The target is a histidine kinase from Actinomycetes: MIDELRRLVHGMMPAALLERGLVAATEDLVDRVPIPTDLDVDAAADRLPPAVESTAYFVVAESLANAVKHARASALAVRLGRVDGLLRIEVRDDGVGGARIGGRGLRGMADRVDALGGQLSVDSPLDQGTRIVADVPCGS

The starting binder is a nanobody, numbered sequentially along its chain: QVQLVESGGALVQPGGSLRLSCAASGFTVSGRSSRWYRQAPGKEREWVAGMSGDGDRLSYEDSVKGRFTISRDDARNTVYLQMNSLKPEDTAVYYCNVFAGRDYWGQGTQVTVSS

All structures here are computed, and the effects on binding are estimates that no experiment has tested.

## Round 1: positions 31, 32 and 99

The binder takes G to S at position 31, R to A at 32 and F to Y at 99. Predicted affinity falls sharply, and the start remains the running best. G31 and R32 only graze the target, whereas F99, in CDR3, rests against target A75, L76, R92 and D94. An added hydroxyl may fit poorly there, but the variant has no reliable pose to confirm this.

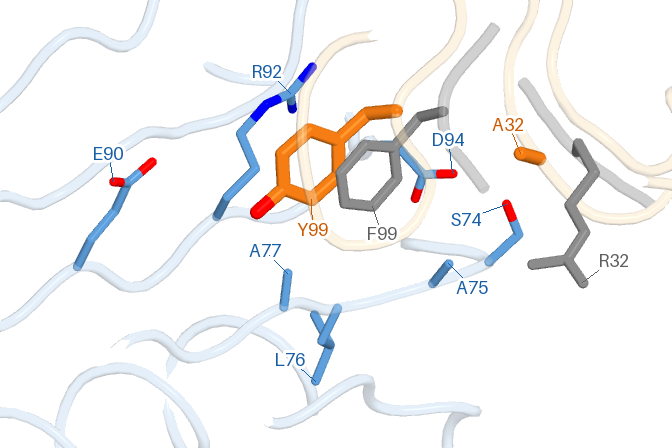
F to Y at 99 and R to A at 32, overlaid on the earlier pose near target A75, R92 and D94, with old side chains gray, new ones orange and target residues blue. Dashes in these pictures mark polar contacts in a single prediction; the text follows the consensus of the predictions, so the two can differ.

## Round 2: positions 33 and 103

With S to R at position 33 and D to K at 103, predicted affinity falls steeply. Binder S33 hydrogen-bonds to target D94, and binder D103 forms a salt bridge with target R92. The new contacts are uncertain, but arginine may crowd the first site while lysine brings like charges together at the second.

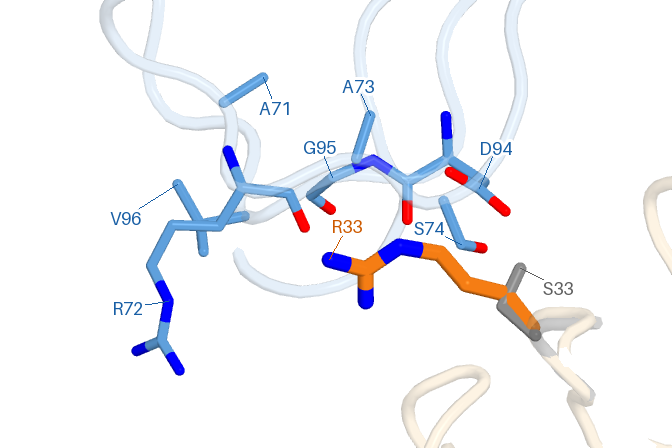
S to R at 33, overlaid on the earlier pose near target S74 and D94.

## Round 3: positions 53 and 57

CDR2 receives G to N at position 53 and R to Y at 57, and predicted affinity falls far. Binder R57 lies against target V96 and pairs with D127, though it also approaches the positive R72; binder G53 just brushes target S74. With no dependable pose, either the lost salt bridge or the lost flexibility of glycine could be responsible.

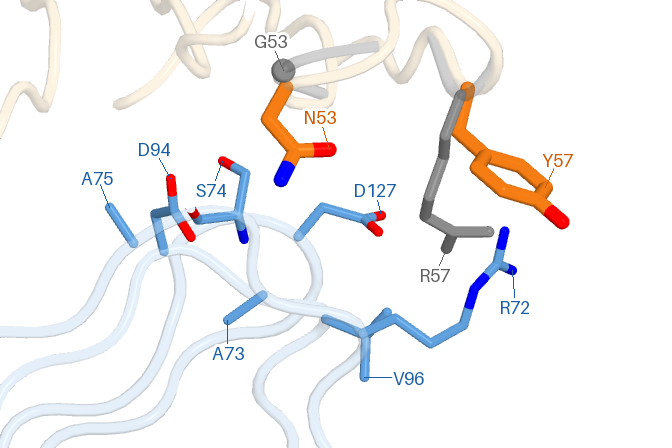
R to Y at 57 and G to N at 53, overlaid on the earlier pose near target S74, V96 and D127.

## Round 4: positions 53 and 99

Swapping G to L at position 53 and F to L at 99 brings a large fall in predicted affinity. Leucine is hydrophobic but lacks the flat face that F99 presents to target L76 and R92. The variant cannot be placed reliably, and replacing G53 may contribute too.

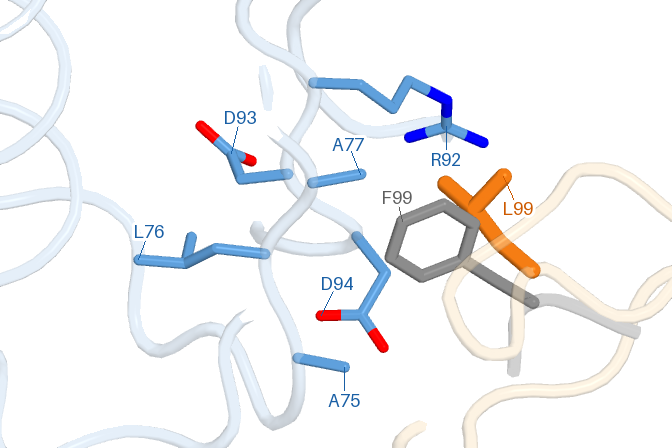
F to L at 99, overlaid on the earlier pose near target L76 and R92.

## Round 5: positions 33 and 57

The swaps are S to N at position 33 and R to Y at 57. Predicted affinity rises greatly, making this the running best. N33 keeps the hydrogen bond to target D94, adds others to the backbones of target R72 and D94, and bonds through its own backbone to target S74. The longer amide seems well suited to linking these two loops.

Y57 lies against target R72, V96 and D127, trading the salt bridge for a hydrogen bond to D127 and removing a positive charge near R72. Binder D54 now pairs with target R72, while binder R35 gains a bond to the backbone of target G95 and no longer sits close to target R92. Since tyrosine is accommodated here, the swap at 53 becomes the likelier problem in round 3.

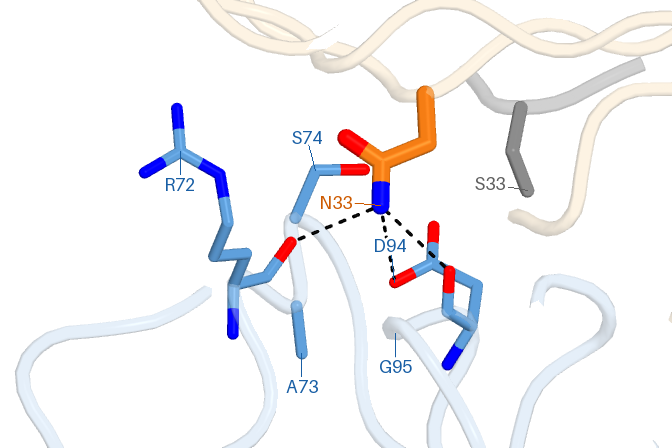
S to N at 33, beside target R72, S74 and D94.

## Round 6: positions 35 and 57

After R to K at position 35 and Y to F at 57, predicted affinity falls heavily. Binder R35 bonds to the target backbone at D94, G95 and D127, a spread that lysine's single amino group probably cannot cover. Phenylalanine also lacks the hydroxyl for bonding to target D127. No trustworthy pose emerges to separate these effects.

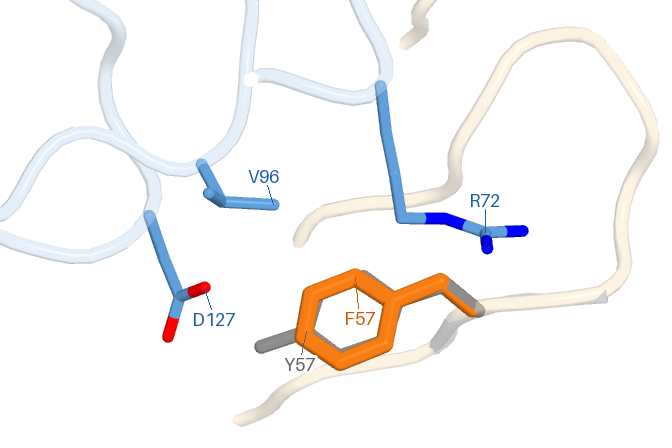
Y to F at 57, overlaid on the earlier pose near target R72, V96 and D127.

## Round 7: positions 32 and 33

CDR1 takes R to I at position 32 and N to W at 33. Predicted affinity falls sharply. Binder R32 makes only glancing contact, so suspicion rests on tryptophan, which may be too bulky for the polar niche between target S74 and D94. Its actual placement is unresolved.

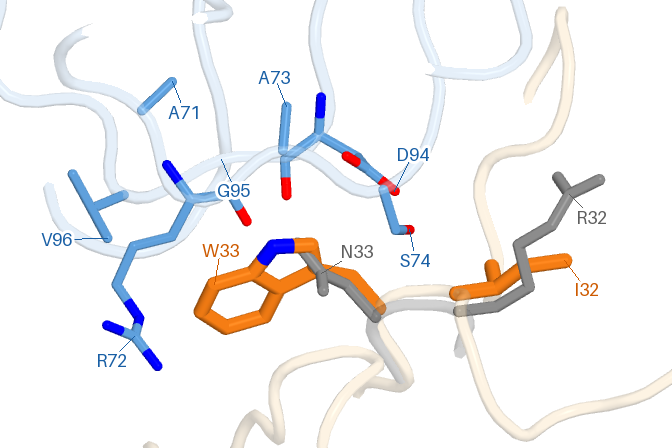
N to W at 33 and R to I at 32, overlaid on the earlier pose near target S74 and D94.

## Round 8: positions 99 and 100

Combining F to H at position 99 with A to L at 100 makes predicted affinity fall far. Binder A100 merely skims target A75, while F99 covers target A75 to A77, R92 and D94. The smaller, more polar histidine may cover this patch poorly, although the model settles on no pose.

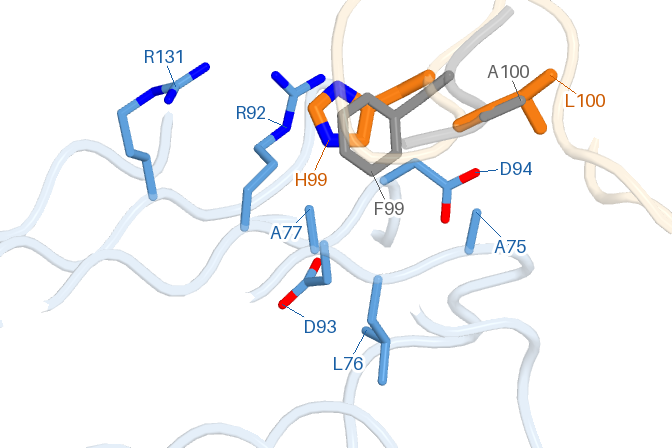
F to H at 99 and A to L at 100, overlaid on the earlier pose near target A75 and R92.

## Round 9: positions 33, 57 and 103

This round makes N to A at position 33, Y to R at 57 and D to T at 103. The fall in predicted affinity is large. Alanine has no side-chain group to bond with target D94, arginine restores positive charge near target R72, and threonine cannot form the salt bridge to target R92. Without a credible pose, any of these could matter.

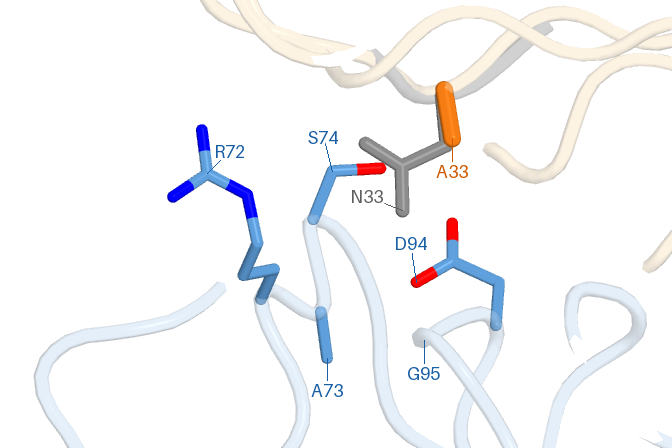
N to A at 33, overlaid on the earlier pose near target R72 and D94.

## Round 10: positions 32 and 54

With R to E at position 32 and D to G at 54, predicted affinity falls steeply. Glycine removes the salt bridge to target R72, and glutamate reverses a charge at the edge of the site, near target P36, S74 and A75. Both plausibly cost something, but the new contacts are unknown.

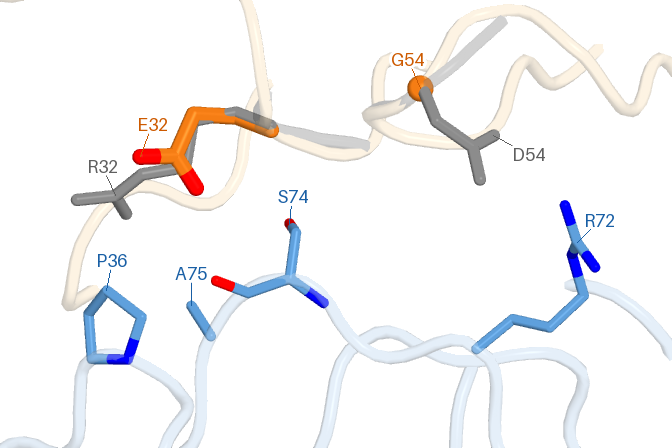
R to E at 32 and D to G at 54, overlaid on the earlier pose near target P36 and R72.

## Round 11: positions 52, 59 and 100

The binder takes S to Q at position 52, S to Q at 59 and A to L at 100. Predicted affinity rises, and all three enter the running best. Q52 leans on target R72, which serine hardly reached. Q59 keeps the contact with target D127, and L100 still only brushes target A75.

Meanwhile, binder Y57 loses its contacts with target D127, and binder R35 its contact with target Q128, so the contacts explain the gain only partly. Tolerance of L100 points to histidine as the trouble in round 8.

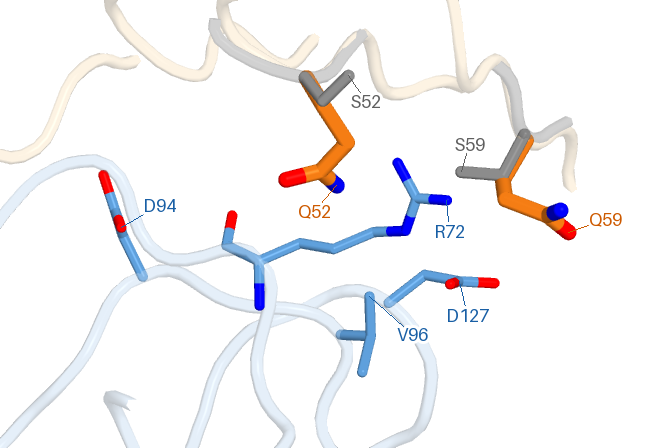
S to Q at 52 and 59, beside target R72, V96 and D127.

## Round 12: positions 54, 99 and 101

Next come D to M at position 54, F to R at 99 and G to K at 101. Predicted affinity falls greatly. Binder D54 and G101 make only faint contact in the running best, leaving the F99 ring as the most evident loss. Two new positive charges may also be unwelcome near target R92, though the pose is unreliable.

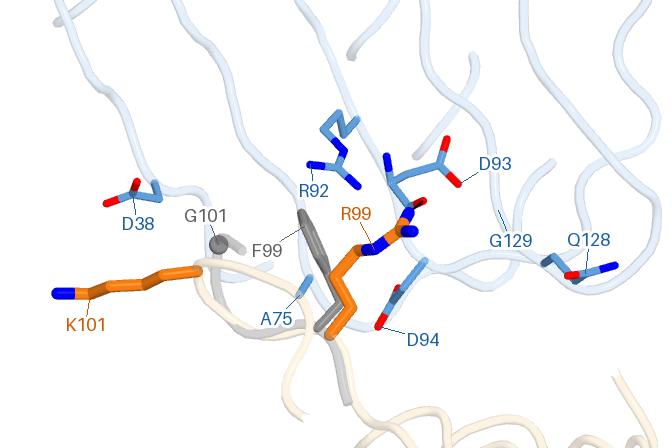
F to R at 99 and G to K at 101, with target D38, R92 and D94.

## Round 13: positions 57 and 103

On swapping Y to L at position 57 and D to F at 103, predicted affinity falls. L57 still meets target R72 but loses V96, and F103 lies against target R92 without the former salt bridge. Binder R35 and Q59 gain contacts with target D127, apparently too little to compensate.

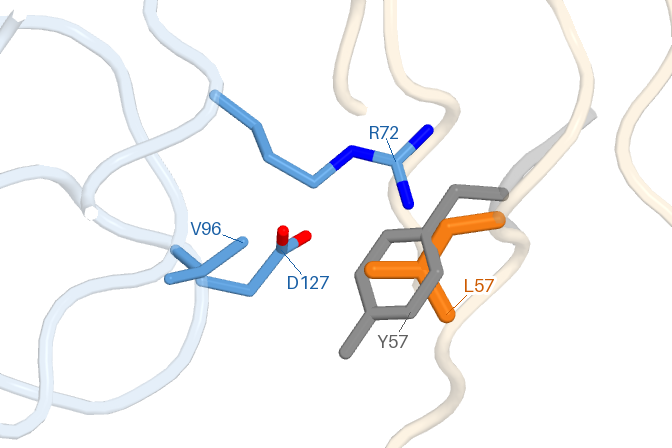
Y to L at 57, beside target R72, V96 and D127.

## Round 14: positions 31, 57 and 99

The swaps are G to L at position 31, Y to F at 57 and F to W at 99, and predicted affinity falls sharply. Binder Y57 no longer makes a hydrogen bond to the target, so added bulk seems the likelier cause, either at 99 or at 31 beside target S74. No firm pose is available to check this.

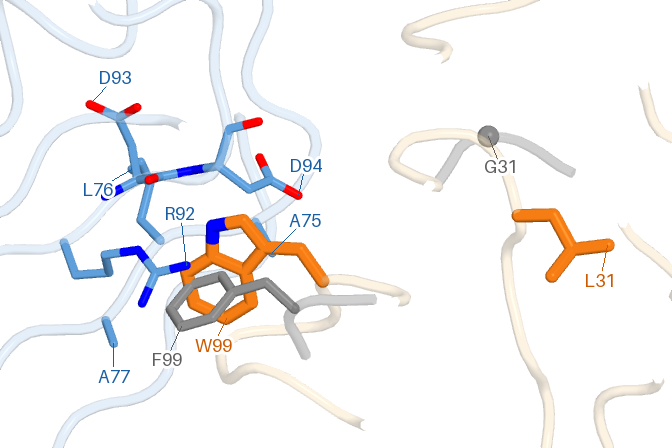
F to W at 99 and G to L at 31, overlaid on the earlier pose near target A75 and R92.

## Round 15: positions 34 and 59

With S to P at position 34 and Q to S at 59, predicted affinity rises, giving a new running best. Neither residue at 34 contacts the target steadily, and both residues at 59 touch target D127. Binder R35 regains target Q128 and F99 reaches target D93, while N33 and Q52 lose packing against target S74 and R72, respectively. Proline may stiffen the backbone between N33 and R35, but the direct contacts do not explain the gain.

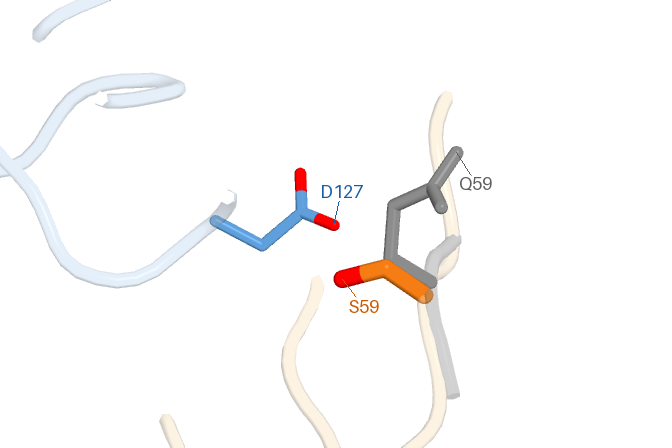
Q to S at 59, beside target D127.

## What the target wants

The best design overall comes from round 15 and differs from the start by N33, P34, Q52, Y57 and L100. Its predicted affinity is far higher, and its interface is modeled with confidence.

Its sequence is: QVQLVESGGALVQPGGSLRLSCAASGFTVSGRNPRWYRQAPGKEREWVAGMQGDGDYLSYEDSVKGRFTISRDDARNTVYLQMNSLKPEDTAVYYCNVFLGRDYWGQGTQVTVSS

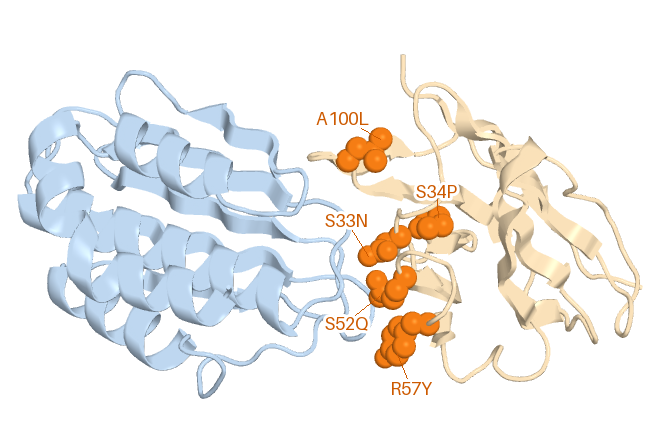
The final complex, with the target pale blue, the binder pale orange and side chains that differ from the start as orange spheres.

The predictions favor a binder that hydrogen-bonds to the target's loop backbones: asparagine at 33 for target R72 and D94, and arginine at 35 for target D94, G95 and D127. They favor phenylalanine at 99 across target A75 to A77 and R92 to D94, with aspartate at 103 opposite target R92. Binder Y57 and Q52 cover target V96, binder W47 and S59 rest against target D127, and P34 may support the arrangement indirectly.

Predicted affinity falls in every variant that replaces binder F99, R35 or D103, puts arginine, tryptophan or alanine at 33, or alters G31, R32, G53, D54 or G101. Those swaps always come with others, so their individual costs are inferred, but they are the changes to avoid first.